A nanobody against a STAS/SEC14 domain-containing protein

A methionine in a surface loop lay at the centre of the site on this target, a STAS/SEC14 domain-containing protein from Bacteroidales. With the phenylalanine beside it, it formed a nonpolar patch bordered by charged and polar residues. The binder was a nanobody of 118 residues, and each edited candidate was compared with the best design so far, called the reference. All structures and effects on binding described here were computed rather than measured, and may be mistaken.

Target sequence: MDTIEVFKSSYGNAYYYPSTKTVEVTWNGSQTFEEYKTLFESLLAFQRDSMFEVKFYLSDIRKQGVISPKSRKWFEQVALPKAIEQGLKAAAVVFDGNAFKRYYLNLIMQVANVYKLPLKFFNSKDEAYKWFNSLEL

Starting nanobody: EVQLVESGGGLVQPGGSLRLSCAASGYPVEDLKVGWYRQAPGKGREFVAAINYDGRTNYADSVKGRFTISRDNSKNTVYLQMNSLRAEDTAVYYCAAMIRGSRKAYYWGQGTQVTVSS

Predicted structure:
Amino acid sequence: MDTIEVFKSSYGNAYYYPSTKTVEVTWNGSQTFEEYKTLFESLLAFQRDSMFEVKFYLSDIRKQGVISPKSRKWFEQVALPKAIEQGLKAAAVVFDGNAFKRYYLNLIMQVANVYKLPLKFFNSKDEAYKWFNSLEL
Amino acid sequence: EVQLVESGGGLVQPGGSLRLSCAASGYPVEDLKVGWYRQAPGKGREFVAAINYDGRTNYADSVKGRFTISRDNSKNTVYLQMNSLRAEDTAVYYCAAMIRGSRKAYYWGQGTQVTVSS
């Protein structure tokens, strides 16, 4: 079972799994805008430049701190549309059920709906993968 | 069935050069998308370079300007020319391939060791 390390840092890691065509990001703590942007730019470059299809994006935010408005806006206006243009088919967010996280995740879901990208929230990676497997893609 | 065999690894001093080969068999290399990946001890496997069917190349930022990927269809082989080698380039280098138009078939070689040491 081969994995590909897309990005590794103290504030977040990204790995690609050829068997599921999924990039998994695990966030740790709070990120500056530059740290947040750098991780996503690495994902976008991998999606563009590698030989592998990136079909699914799974974001594990259970250990993530507060996301700045600047980072969220950049994600919504730049990163997400670019990933969709490059072939992303669905996204999942794994979170701890925190009420503050749920609130801003609903905002992100509204933006994903505008781009017609399926995006859902889960308590575990297993449930997220069950959902990915249920999609006709 | 595609088989990939890497060769050309070895021990080299910092600043030196090596040329890796990925010899393909069982399928024409011009109909493969081929990439190089590397794995250092205790680390994950990471993207290095890829060459598309049309000859377009892409590189990881960490190797741009130092590494060049190329293809020789007459020898059914993809090369990775590695110049200005650094200790951080020490890794097992793998080639991988996908058949043109296929969404399910990808293949890995066995890897070749590159060690950059003083």

Residues are numbered sequentially along each chain, without an antibody numbering scheme. In the starting model, the central methionine, target M51, was surrounded by binder K33 in CDR1 (the first of the three variable loops), Y37 in the framework, and A96 and M98 in CDR3. Its neighbour, target F52, met binder Y37, Y106 and W108. Binder F47 lay against target F46, D49 and S50, while the backbone of binder G44 and R45 hydrogen-bonded to E5 in a target strand.

In the candidate carrying Y59K and A97N, predicted recognition of the target was far poorer. Binder Y59 in CDR2 had only grazed target D49, and binder A97 in CDR3 had only grazed target M51. The edited nanobody could not be placed reliably on the target, so no new contacts could be read. A polar amide may have been unwelcome between two residues that held the methionine, but neither edit was tested alone. The starting design remained the reference.

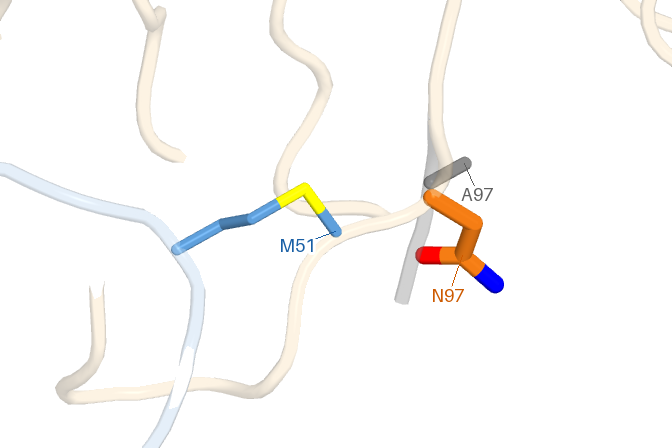
Binder A97N beside target M51, with the candidate laid onto the reference pose, the old side chain in gray, the new one in orange and the target in blue. Only one of the repeated predictions is pictured each time, with dashes for its possible hydrogen bonds; the discussion ignores those that don't recur across predictions.

Next came K33R, and predicted affinity for the target worsened. The arginine rested against target M51 as the lysine had, but binder Y37 lost its contact with that methionine. Since the positive charge was conserved, shape was the likelier cause: the broad guanidinium group may have disturbed the arrangement of side chains around M51. The lysine was retained.

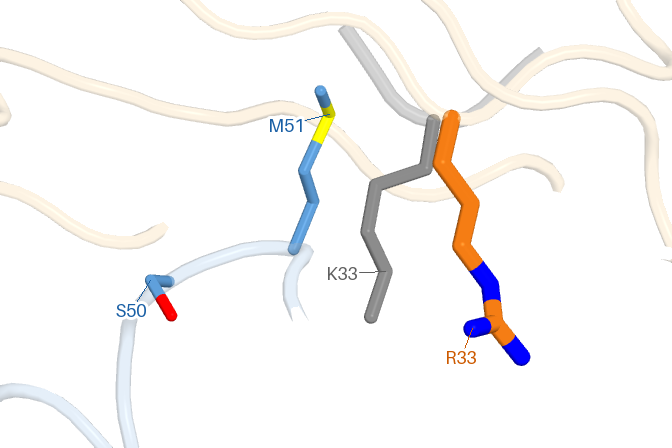
Binder K33R with target S50 and M51.

M98W was evaluated for its effect on binding, and the prediction was unfavorable. The binder's methionine had contacted target M51, and the tryptophan reached both M51 and F52. Elsewhere, however, binder A96 came away from M51 and binder R103 lost its backbone hydrogen bond to target K21, although binder R45 gained a contact with target I4. The large indole seemed to extend its own reach at the expense of the rest of CDR3, and the edit was dropped.

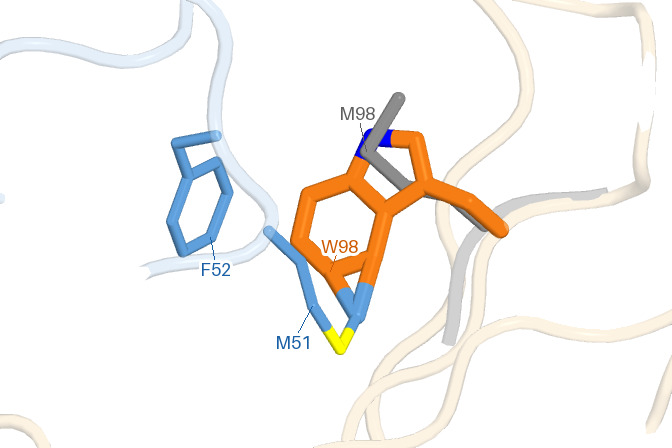
Binder M98W with target M51 and F52.

With A50N, computed binding went down sharply. Binder A50 in CDR2 had made only a glancing contact with target D49, and the asparagine version yielded no dependable model of the complex. Losing so faint a contact would hardly explain the result. More plausibly, the position had little room for a larger side chain that also needed hydrogen-bond partners. The alanine stayed.

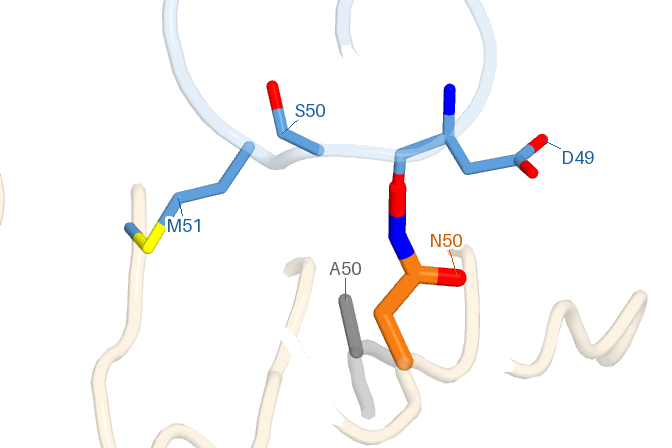
Binder A50N with target D49, S50 and M51.

When N58G and A97N were made together, the nanobody was predicted to bind far worse. Binder N58 in CDR2 had lain against target D49, and A97 had been at the fringe of target M51. Afterwards, no binding arrangement could be assigned with confidence. Glycine removed a contacting side chain and may have loosened the loop. A97N had now appeared in two poor candidates, which made it suspect without isolating its effect. Neither edit was kept.

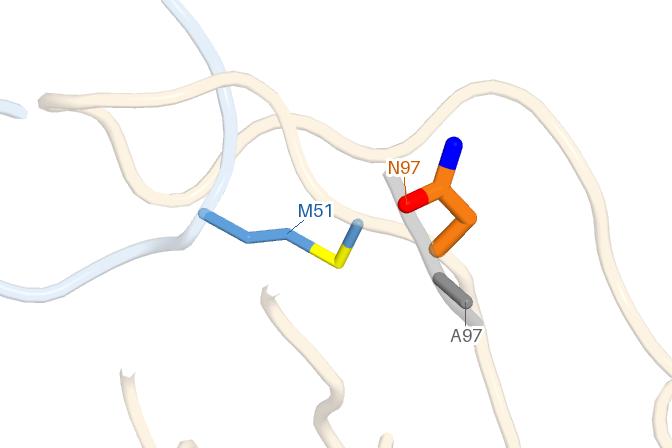
Binder A97N near target M51, with this candidate superimposed on the reference pose.

G35T merited a look, because it greatly impaired modelled binding. Binder G35 in CDR1 had sat just within reach of target M51, between K33 and Y37 in the sequence. With threonine there, the position of the nanobody on the target became uncertain. The glycine may have served by leaving a hollow for the methionine, which a branched side chain would partly fill. The reference was unchanged.

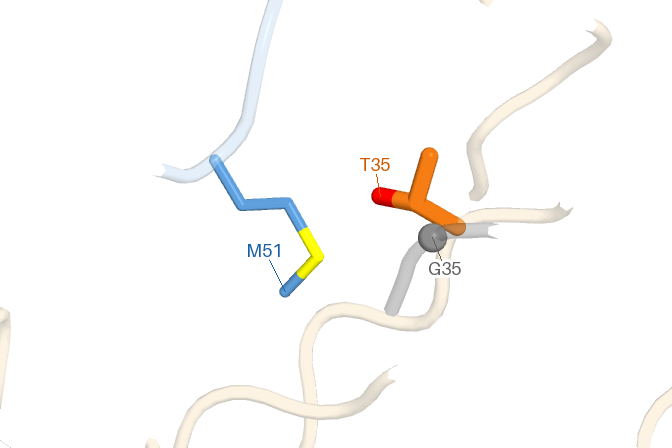
Binder G35T with target M51.

In the candidate combining R103D and Y106M, computed recognition was much poorer. Both positions lay in CDR3, where R103 had made a backbone hydrogen bond to target K21 and Y106 had pressed against target P18 and F52. No trustworthy complex emerged after the edits. An aromatic ring suits both proline and phenylalanine as a partner, so a flexible methionine may have been a poor substitute, though its effect could not be separated from that of the charge reversal. Both edits were discarded.

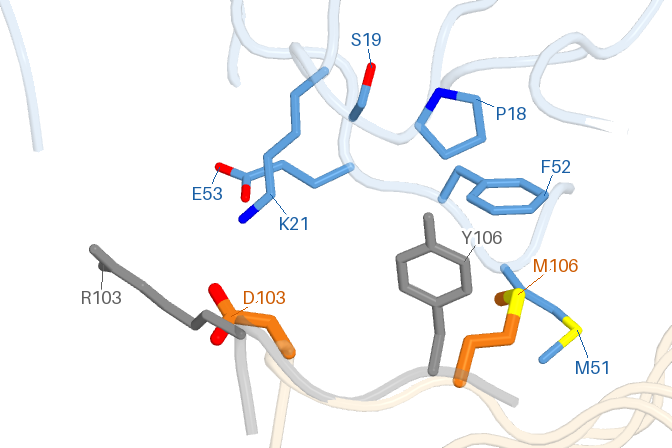
Binder Y106M and R103D with target P18, S19, K21, M51, F52 and E53.

Y106S followed, and predicted affinity worsened greatly. Serine kept a hydroxyl group but lacked the ring that had met target P18 and F52, and the model no longer settled on a clear binding mode. Because this edit stood alone, it pointed to the tyrosine itself, probably to the broad nonpolar surface with which it bridged two target loops. The binder kept Y106.

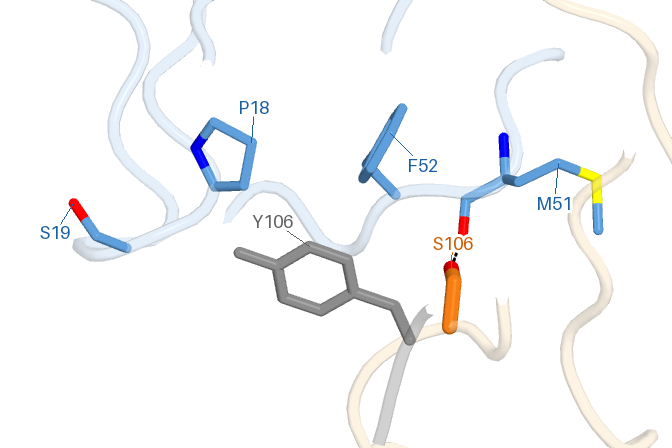
Binder Y106S with target P18, S19, M51 and F52.

K33Y was assessed for its effect on binding, and the computed verdict was strongly unfavorable. The lysine had lain along target M51, whereas the tyrosine candidate gave no reliable contacts to inspect. Taken with K33R, this suggested that a slender, flexible chain fitted beside the methionine better than one ending in a wide, flat group, whether charged or neutral. The edit was set aside.

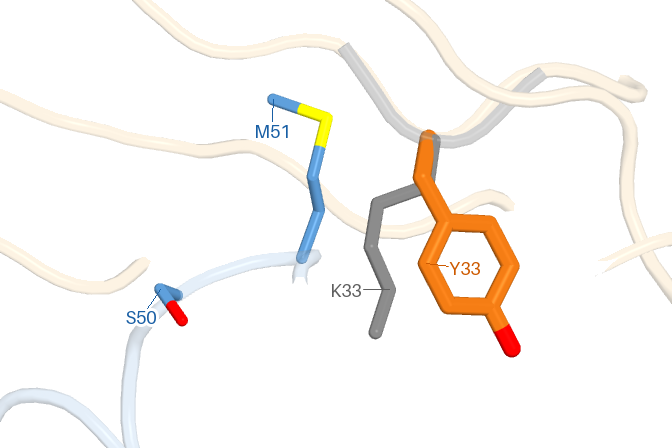
Binder K33Y with target S50 and M51.

With M98I, computed binding went up sharply. Where the binder's methionine had contacted target M51, the isoleucine engaged both M51 and F52. Tryptophan had reached the same pair, so touching F52 was not sufficient in itself. Isoleucine, however, did so while the neighbouring CDR3 contacts survived. Its compact, branched side chain probably matched the nonpolar patch without crowding it, and had less freedom to lose on binding than methionine. This candidate became the reference.

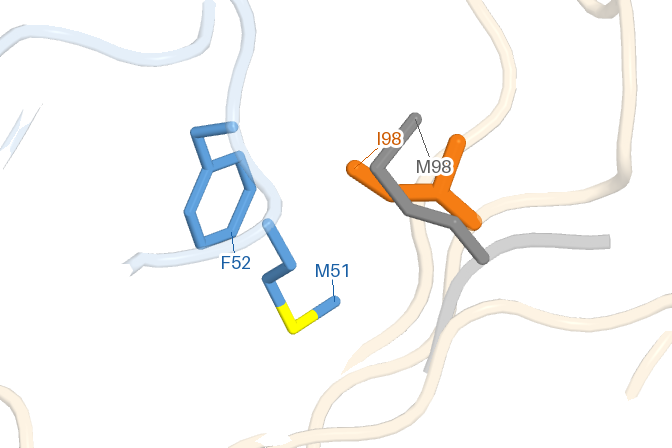
Binder M98I with target M51 and F52.

When G35W and Y106V were made in the new reference, the nanobody was expected to bind far worse. In that reference, binder Y106 had hydrogen-bonded to target D2 and lain against D2, P18, S19 and F52, while binder G35 had skimmed target M51. The candidate could not be positioned with any certainty. It added bulk where threonine had fared badly and removed the same ring as Y106S, so either edit might have sufficed. Neither was carried forward.

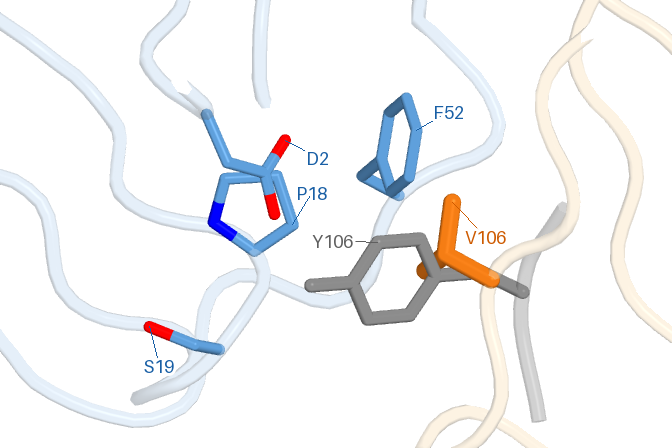
Binder Y106V with target D2, P18, S19 and F52, with the candidate laid onto the reference pose.

The pair Y59F and I98F deserved attention, because it severely impaired predicted binding. Binder F59 brushed target D49 as the tyrosine had, and binder F98 met target M51 and F52 as the isoleucine had. The contacts therefore did not explain the loss. A poorer fit for aromatic rings at position 98 would agree with the tryptophan result, but removal of the hydroxyl at position 59 could also have contributed. The reference kept Y59 and I98.

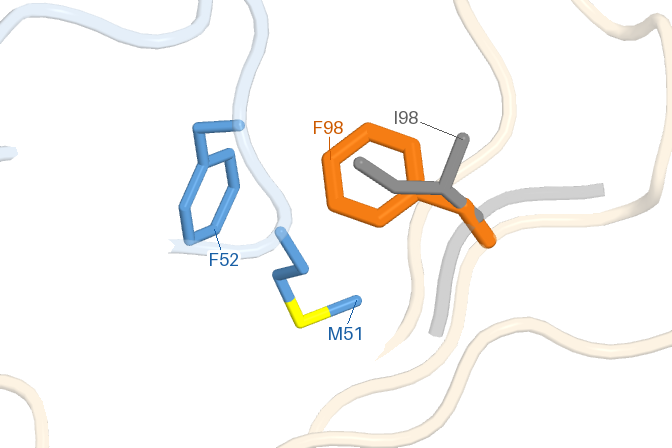
Binder I98F with target M51 and F52.

In the candidate bearing G35D and N58D, modelled recognition was far poorer. Binder G35 had bordered target M51 and binder N58 had rested on target D49, but the edited sequence produced no convincing complex. One carboxylate would have faced a nonpolar side chain and the other a like charge. Loss of hydration and electrostatic repulsion were thus both plausible causes, and the pairing left their shares unknown. Both edits were dropped.

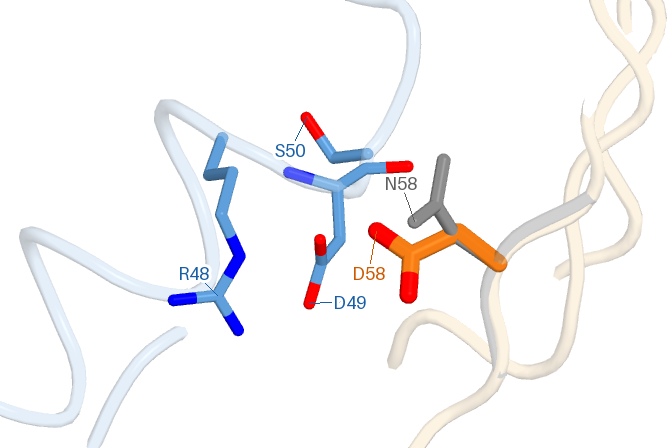
Binder N58D with target R48, D49 and S50, with the candidate overlaid on the reference pose.

Next came Y59K with Y106A, and predicted affinity fell steeply. Binder Y59 had been marginal to target D49, whereas Y106 had spanned target D2, P18, S19 and F52. The new contacts could not be established, as the placement of the nanobody was unreliable. Alanine could supply neither the ring nor the hydrogen bond to D2, consistent with the other replacements of Y106, although Y59K may have added to the damage. The reference stood.

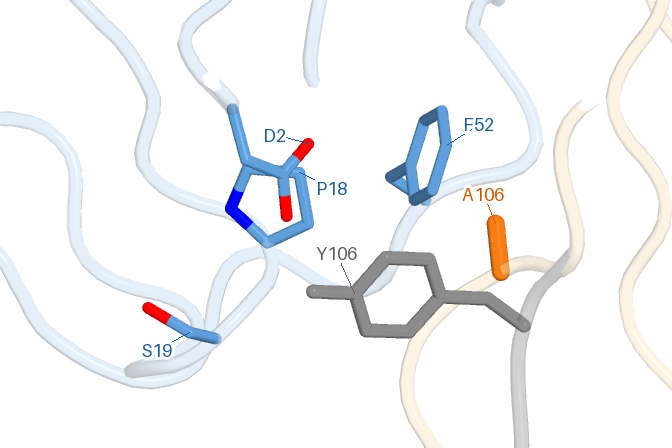
Binder Y106A with target D2, P18, S19 and F52, with the candidate superimposed on the reference pose.

V34I and R103E were evaluated together, and the prediction for binding was favorable. Binder I34 in CDR1 only grazed target M51, like the valine before it. Binder E103 kept the backbone hydrogen bond to target K21, a kind of bond that needs no particular side chain. These unchanged contacts did not account for the gain. Glutamate may have suited the nearby lysine better than arginine did, or isoleucine may have improved the nanobody's internal packing, but neither edit could be credited alone. Both were kept.

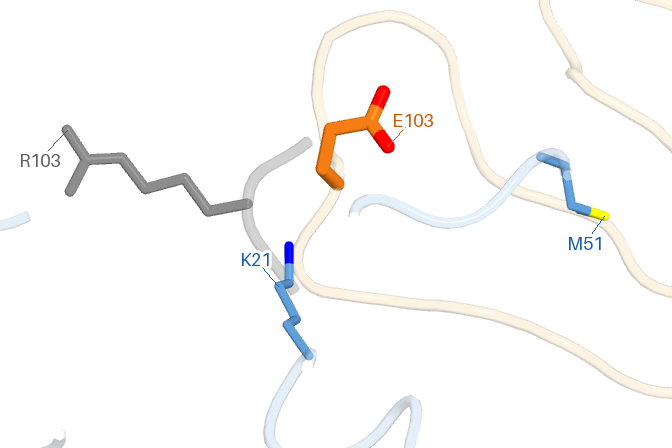
Binder R103E with target K21 and M51.

The best design overall therefore carried V34I, M98I and R103E. It was predicted to bind far better than the starting nanobody, and its interface was modelled with confidence.

Final nanobody: EVQLVESGGGLVQPGGSLRLSCAASGYPVEDLKIGWYRQAPGKGREFVAAINYDGRTNYADSVKGRFTISRDNSKNTVYLQMNSLRAEDTAVYYCAAIIRGSEKAYYWGQGTQVTVSS

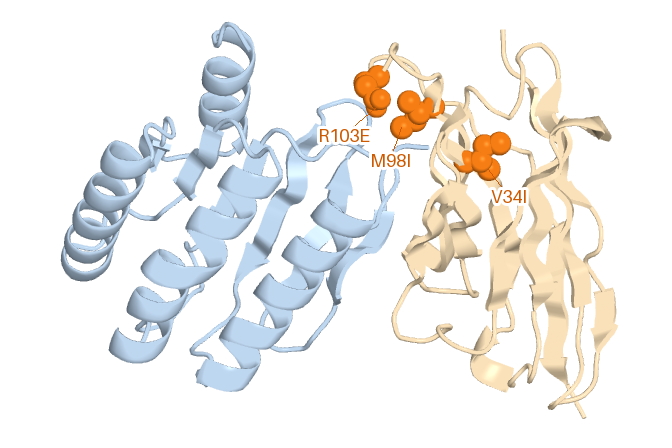
The whole final complex, with the target in pale blue, the binder in pale orange and the side chains changed by V34I, M98I and R103E as orange spheres.

For this target, the predictions favored a close, largely nonpolar enclosure of M51 and F52. On the binder, that meant a slender lysine at 33, a compact branched isoleucine at 98 and a tyrosine at 106 bridging target P18 and F52. Binder Y37, A96 and W108 completed the enclosure, F47 and N58 covered target D49, and the backbone of G44 and R45 held target E5, although of these only N58 was ever edited. The backbone bond from binder position 103 to target K21 also persisted, and glutamate there was favored in company with I34.

The predictions disfavored wide side chains at binder position 33, tryptophan and possibly phenylalanine at 98, and loss of the ring at 106. They also favored keeping G35 and A50 small, probably because residues that scarcely touched the target were leaving room for it. Edits at 58, 59 and 97 appeared only in unfavorable pairs, and so gave grounds for caution without settling what each position required.